The target is a bacterial protein containing a DUF1579 domain. The site of interest is a surface of strands and loops, together with part of the N-terminal stretch, and the binder is an antibody Fv. Every structure and binding effect described here is computed, and none has been measured.

Target sequence: MALIAPAFASGSAAATASPAPPAEAAKPAARPTQGRPDPVAMMAAQKQAIAPLAFMDGEWRGTASTTLPDGSKHVLTQTERVGSFLDGSVKVIEGRGYEADGRVGFNALGIVYFDNARKALRFQAHAMGNSGEYSFKQTADGFVWEIPAGPMTIRYTATIKGGEWHEVGDRVIPGAPDVRFFEMNLKRIGDSSWPAADAVAQE

Starting design: VH: QVQLVQSGAEVKKPGASVKVSCKASGYNFLGYTSVWVRQAPGQGLEWMGDLNGINGRTFYSENFKGRVTMTRDTSTSTVYMELSSLRSEDTAVYYCARFDHLKLIIDHWGQGTLVTVSS VL: DIQMTQSPSSLSASVGDRVTITCQASQDIGVYLSWYQQKPGKAPKLLIYYAKFLADGVPSRFSGSGSGQDYTLTISSLQPEDFATYYCLQTQTIPYTFGQGTKLEIK

Predicted structure:
């Protein structure tokens, strides 16, 4: 999983788009037999939407590079831990970036889930004291997720294949060339340790 | 509401140092870069440097040649700019400002701190 | 370093006039140009970013254009509250550099 836009902590409308549950799901002229959605069917839809993301599962290590204001690159040793929770209904990603001295310079938790109302994958992200909810789309061999910021969009594009995770971040402004500011190159180093333990026993 | 509240005016003698504070509120301080900009009387605006709120990384203008130090206290959401070896030409209003590094803009400014350097 | 040159350095105009201020960068800065308004004794206020987009709360009589190295701020019908000093700023790379300013005075 890409670095969640580090330092994107603005109170912009895009950054605060963790919407409350829909206040008005529908004003239906719906059939009388169309009551509230069937929980079993909704859980099945979630699992079906998440299952194709299994290629992300595992533990990953490599580098993440961000372009600094002077044009130089800041490089972290990056790790990602990816696994499924809720019996395959959600994908959870922990990103961690280490400075050269071993100090944690970046830490993030992301949740990919299927929104039944939108019929789309969504990405809920928590990093560096900030939270947000963003679009997420699977591609043929990876994914794309985006942070809208007014007329600009931050676009992260990942390609994951052959045990290699390559992800880039671009600033996208209509009418201007894209500007690359981020690149991550990881290798898969093992199976996911998530969930880290068995379920808490009933007894 | 985003606010940047700076410390009060200072009068200093040549050769002294000044440390200006800037307390951030109404936003996640760790998610932004703080910049310092000064304005001498009747003159334009001059970028002095910036400080990343999360990791404390700084970039300084060459015009201040190791005379400037920017630090932060994450527990109080406060940034500091210290300028040493003051000269009379350092008389200026010093602004802290919030830099949105996603949008690459300065979107909010502190009220300014007048520093007067005179004998 | 990227030098930002504004023209004119000052101008006098009447309420209702159309005013144009230009800013030229010494190298290509794409769309990473902002315009600021500063009134005496006040901090600068963001007017326009990415060369052409209005900041929240900025009246529509303000507009910006340009890309690359040449940029323009236009006030379509000058109002009394528009008499101020205007600055462009490039933020493509450090050192971030302001234009020298354009003082707009009432005629």
């Amino acid at each position: 999983m890409a670095l969640i836009a580090p330092a994107f902590a603005s109170g912009s409308a895009a950054a605060t788009a963790s919407p409350a549950p829909p206040a008005e799901a529908a004003k239906p002229a719906a059939r009388p037999t169309q009551g509230r959605p069937d929980p079993v069917a909704m859980m099945a839809a979630q699992k079906q939407a998440i299952a194709p993301l299994a290629f992300m599962d595992g533990e990953w290590r490599g580098t993440a590079s961000t372009t600094l204001p002077d044009g130089s690159k800041h490089v972290l040793t990056q790790t990602e831990r990816v696994g499924s929770f809720l019996d395959g209904s959600v994908k959870v990603i922990e990103g961690r970036g280490y400075e050269a001295d071993g100090r944690v310079g970046f830490n993030a938790l992301g949740i990919v889930y299927f929104d039944n109302a939108r019929k789309a994958l969504r990405f809920q992200a928590h990093a560096m004291g900030n939270s947000g909810e963003y679009s997420f789309k699977q591609t043929a061999d990876g994914f794309v997720w985006e942070i809208p910021a007014g007329p600009m969009t931050i676009r992260y594009t990942a390609t994951i294949k052959g045990g290699e995770w390559h992800e880039v971040g671009d600033r996208v402004i209509p009418g201007a060339p894209d500007v690359r500011f981020f690149e991550m190159n990881l290798k898969r180093i093992g199976d996911s340790s998530w969930p880290a333990a068995d379920a808490v026993a009933q007894e | 509401q985003v606010q940047l509240v700076q410390s009060g005016a200072e009068v200093k003698k040549p050769g002294a140092s000044v440390k200006v504070s800037c307390k951030a509120s109404g936003y996640n301080f760790l998610g932004y870069t703080s910049v310092w900009v000064r304005q001498a009387p009747g003159q334009g605006l001059e970028w002095m440097g910036d400080l990343n709120g999360i990791n404390g990384r700084t970039f300084y203008s060459e015009n201040f040649k190791g005379r400037v130090t920017m630090t932060r206290d994450t527990s109080t959401s406060t940034v500091y700019m210290e300028l040493s070896s003051l000269r009379s030409e350092d008389t200026a209003v010093y602004y802290c400002a919030r830099f949105d590094h996603l949008k690459l803009i300065i979107d909010h400014w502190g009220q300014g701190t007048l520093v007067t350097v005179s004998s | 370093d990227i030098q930002m040159t504004q023209s004119p350095s000052s101008l006098s105009a009447s309420v209702g006039d159309r005013v144009t201020i230009t800013c030229q960068a010494s190298q290509d800065i794409g769309v990473y140009l902002s315009w600021y308004q500063q009134k005496p004794g006040k901090a600068p206020k963001l007017l326009i970013y990415y060369a052409k987009f209005l900041a929240d709360g900025v009246p529509s009589r303000f507009s910006g254009s340009g890309s690359g190295q040449d940029y323009t701020l236009t006030i379509s019908s000058l109002q009394p509250e528009d008499f101020a000093t205007y600055y462009c700023l490039q933020t493509q790379t450090i050192p971030y550099t302001f234009g020298q300013g354009t003082k707009l005075e009432i005629k």

Numbering runs sequentially along each chain, without an antibody numbering scheme. Binder residues are labelled heavy or light. At the start, heavy CDR-H3 lies against target A149, I154 and R171, while CDR-L1 and CDR-L2 cover target P151, M152, I173 and V179. CDR-H2 and CDR-L3 meet the target from L68 to D70, and CDR-H1 reaches target N130. Each design is compared with the baseline, the best design so far.

The first design, light T93I in CDR-L3, is predicted to improve on the starting baseline. The threonine hydrogen-bonds to the backbone of target P69, whereas the isoleucine packs against target D70. The pose also shifts, so the gain may reflect how the whole Fv settles as much as this one contact. The mutation is kept.

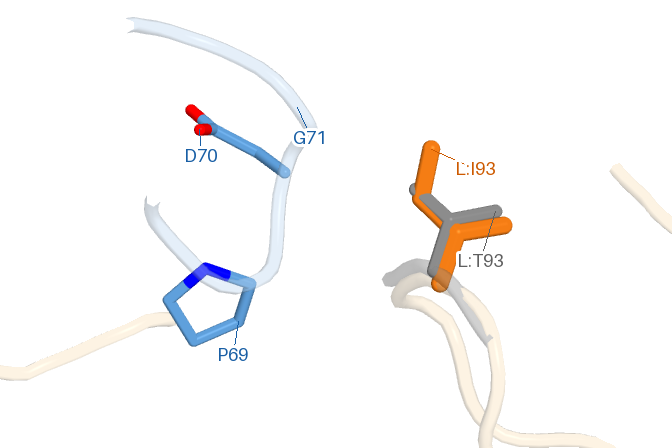
Light T93I near target P69, D70 and G71, with the old side chain gray, the new one orange and target residues blue. Only one of the repeated predictions is pictured each time, with dashes for its possible hydrogen bonds; the text goes by what most predictions agree on, which may be fewer bonds.

The binder bearing heavy G31S, H101F, L102F and L104K is predicted to engage the target more tightly than the baseline does. In CDR-H1, heavy S31 hydrogen-bonds to target N130, where glycine had no steady contact. In CDR-H3, heavy positions 101 and 102 keep their backbone hydrogen bonds to target R171 and add packing: F101 against target T66, and F102 against the nonpolar target residues P6, A7, I154 and F181. Heavy K104 rests against target R171 as the leucine did, although it brings two positive charges together. This design cannot apportion the credit, and all four mutations enter the baseline.

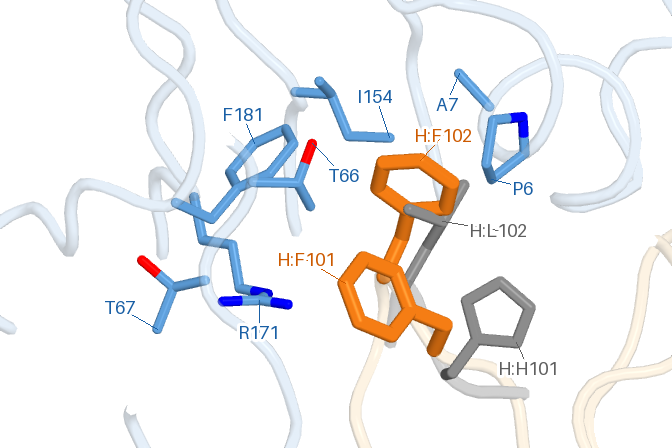
Heavy L102F and H101F with target P6, A7, T66, T67, I154, R171 and F181.

With heavy D100L, F102W and K104D plus light Y50L, the binder is expected to bind far less tightly. In the baseline, heavy D100 has no steady target contact, heavy F102 and K104 sit as just described, and light Y50 covers target P151, M152 and I173. The variant cannot be placed reliably, so its contacts are unknown and no single mutation can be blamed. The baseline stays.

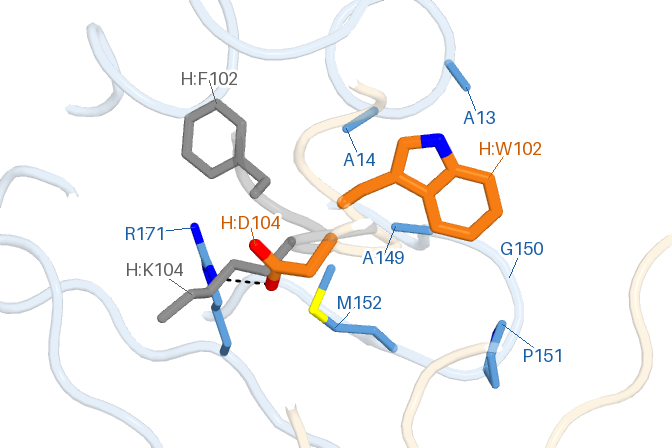
Heavy F102W and K104D near target A149, P151, M152 and R171.

According to the structural model, heavy F59K greatly decreases binding. This CDR-H2 phenylalanine lies against target L68, P69 and D70, and with lysine no dependable pose emerges. A positive charge might look attractive near target D70, but it apparently cannot replace the ring's packing.

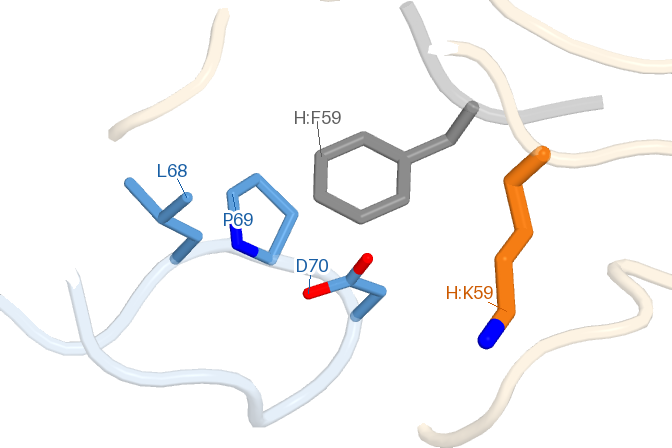
Heavy F59K beside target L68, P69 and D70.

Against the baseline, light Y50D is predicted to be far worse. The CDR-L2 tyrosine covers target P151, M152 and I173, all nonpolar, and the variant's position on the target is uncertain. Aspartate is short and costly to remove from water, which probably makes it a poor partner for this patch.

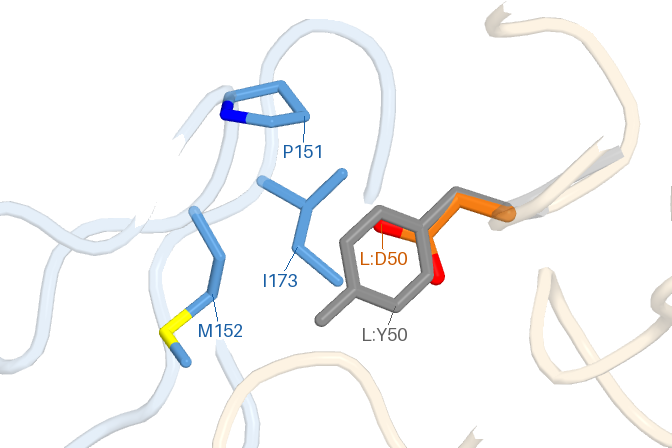
Light Y50D, laid onto the baseline pose, with target P151, M152 and I173.

The design carrying heavy F59L is expected to hold the target much less tightly than the baseline does, and it yields no trustworthy pose. Leucine preserves nonpolar character, so this result sharpens the one from lysine. The target surface from L68 to D70 seems to need the breadth or flat shape of a ring as well as hydrophobicity.

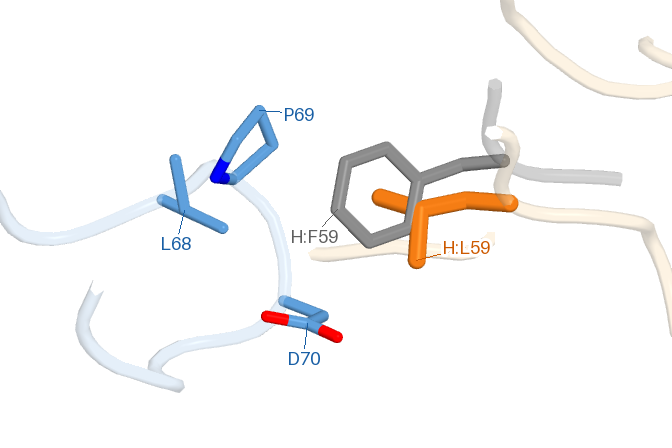
Heavy F59L against target L68, P69 and D70.

With light Y32R, predicted binding is far weaker. The CDR-L1 tyrosine packs on target I173 and V179, and the arginine variant has no well-defined placement. A flexible cation plausibly suits neither those nonpolar side chains nor the nearby positive charge of target R171.

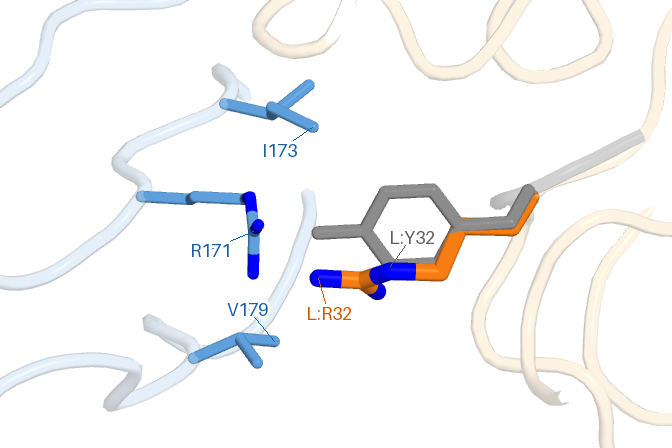
Light Y32R, laid onto the baseline pose, near target R171, I173 and V179.

In the model, heavy F102L decreases binding. The restored leucine keeps the backbone hydrogen bond to target R171 and touches target I154 and A13, but it loses target P6, A7 and F181. Neighbouring heavy F101 also comes away from target T66. Because this design undoes just one of the four earlier mutations, it shows that heavy F102 contributes to the prediction, probably by filling more of the nonpolar site. The phenylalanine stays.

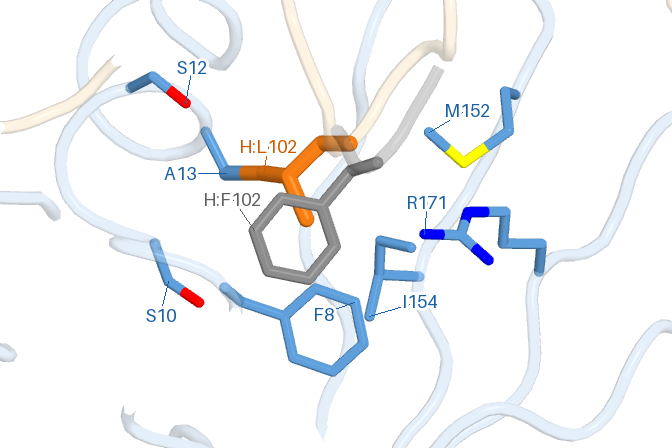
Heavy F102L with target residues including A13, M152, I154 and R171.

Heavy K104E comes out far worse than the baseline in the prediction. The lysine packs against target R171 despite their like charges, so glutamate might seem an obvious way to form a salt bridge. Yet the variant gives no reliable complex, and the contacts do not explain why. Opposite charges on paper are evidently not enough here.

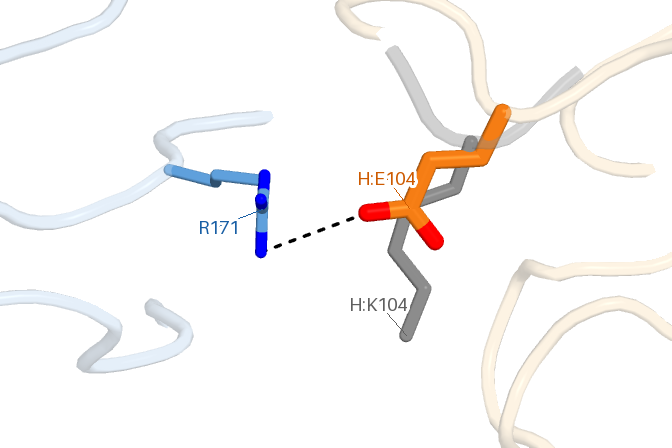
Heavy K104E next to target R171.

The binder with light Y50R is predicted to engage the target far less tightly than the baseline does, and its pose is unresolved. Both charges have now fared badly at this position. The likely common cause is the loss of an uncharged ring over target P151, M152 and I173.

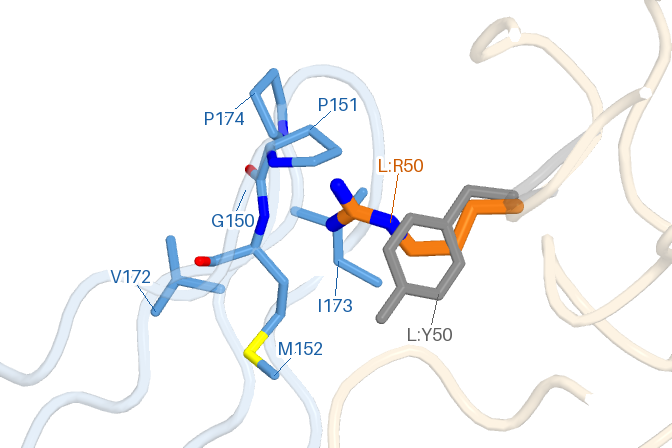
Light Y50R, laid onto the baseline pose, near target P151, M152, I173 and P174.

With heavy D100E and light Y32L, F53L and Y96F, much weaker binding is expected. In the baseline, heavy D100 makes no lasting contact and light Y96 only grazes target P69, while light Y32 packs on target I173 and V179 and light F53 on target P151. The variant cannot be positioned with confidence. Losing two contacting rings is a reasonable suspect, but the four mutations cannot be separated, and none is kept.

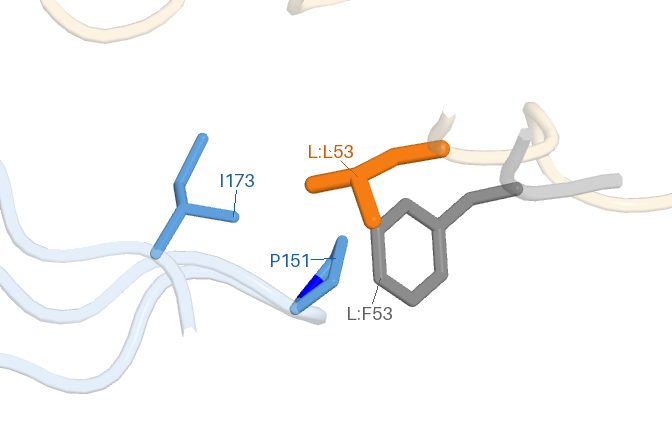
Light F53L near target P151 and I173.

The structural model indicates that heavy K104R sharply decreases binding. Arginine keeps the like charge near target R171 but loses the lysine's packing against it. Heavy F101 loses both its contact with target T66 and its backbone hydrogen bond to target R171, and light V31 leaves target I173. New contacts, from heavy Y32 to target G11 and S12 and from heavy D100 to target S12, apparently do not compensate. Since glutamate and arginine both fare badly, the fit of this side chain probably matters more than the sign of its charge.

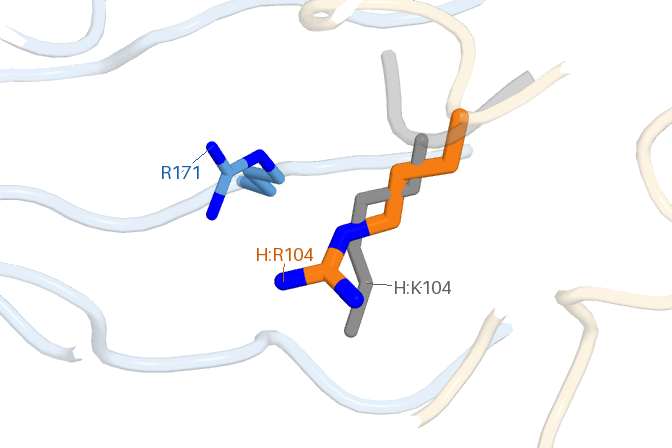
Heavy K104R next to target R171.

Compared with the baseline, heavy F102A is predicted to be worse. Alanine retains the backbone hydrogen bond to target R171 but none of the packing on target P6, A7, I154 and F181. The pose shifts, and heavy F101 again loses target T66. As with leucine, the result suggests that the ring both fills its own site and helps seat its neighbour.

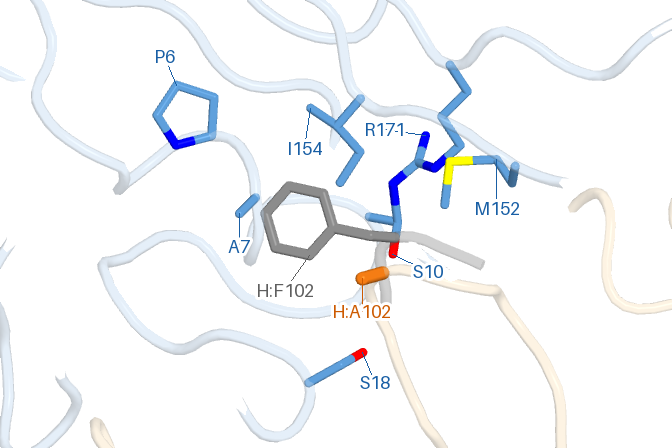
Heavy F102A with target residues including P6, A7, I154 and R171.

The binder bearing light F53V is expected to grip the target less tightly than the baseline does. In CDR-L2, valine still touches target P151 as phenylalanine did, but light V31 loses its contact with target I173. The larger ring may cover the proline better and help hold the light chain in place, so it is retained.

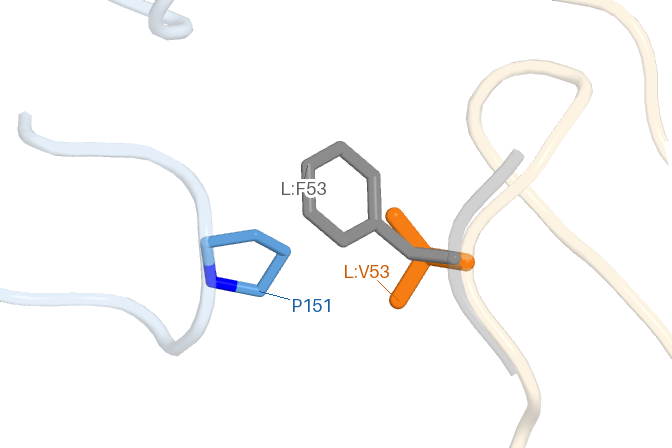
Light F53V beside target P151.

With light Y32F, the binder is expected to bind more tightly. Phenylalanine keeps the tyrosine's packing on target I173 and V179 and adds packing against target R171. Unlike arginine, it preserves the ring, and dropping the hydroxyl may let that ring settle more closely into a largely nonpolar spot. The mutation joins the baseline.

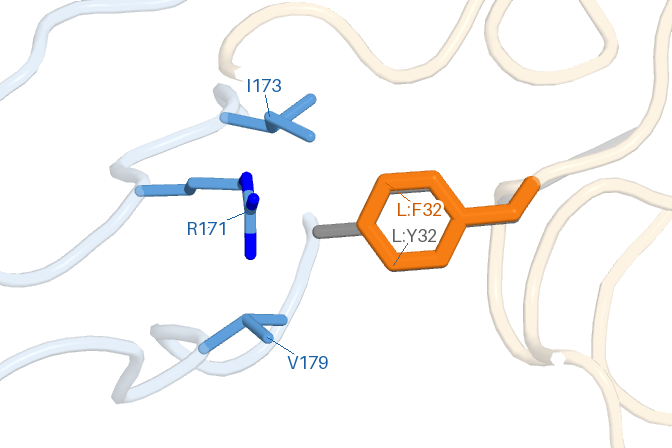
Light Y32F with target R171, I173 and V179.

This last baseline is the best design overall, combining heavy G31S, H101F, L102F and L104K with light Y32F and T93I. It is predicted to bind far better than the starting design, with a confidently modelled interface.

Final design: VH: QVQLVQSGAEVKKPGASVKVSCKASGYNFLSYTSVWVRQAPGQGLEWMGDLNGINGRTFYSENFKGRVTMTRDTSTSTVYMELSSLRSEDTAVYYCARFDFFKKIIDHWGQGTLVTVSS VL: DIQMTQSPSSLSASVGDRVTITCQASQDIGVFLSWYQQKPGKAPKLLIYYAKFLADGVPSRFSGSGSGQDYTLTISSLQPEDFATYYCLQTQIIPYTFGQGTKLEIK

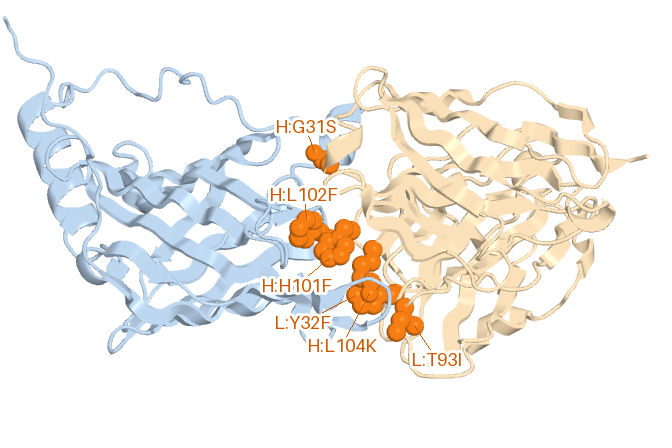
The whole final complex, with the target pale blue, the binder pale orange and side chains that differ from the start as orange spheres.

For this target, the predictions favor aromatic rings on several mostly nonpolar patches. They prefer phenylalanine at heavy 102 against target P6, I154 and F181, at heavy 59 along target L68 to D70, at light 32 against target R171, I173 and V179, and at light 53 on target P151. Light 50 does best as tyrosine over target P151, M152 and I173, and light 93 as isoleucine beside target D70. The favored design also holds target R171 through the backbone of heavy 101 and 102, with heavy K104 packed alongside. Heavy F101 on target T66 and heavy S31 hydrogen-bonded to target N130 belong to it too, although neither was tested alone. The predictions argue against charged replacements for the rings at heavy 59, light 32 and light 50, against smaller side chains at heavy 59, heavy 102 and light 53, and against exchanging heavy K104 for glutamate or arginine.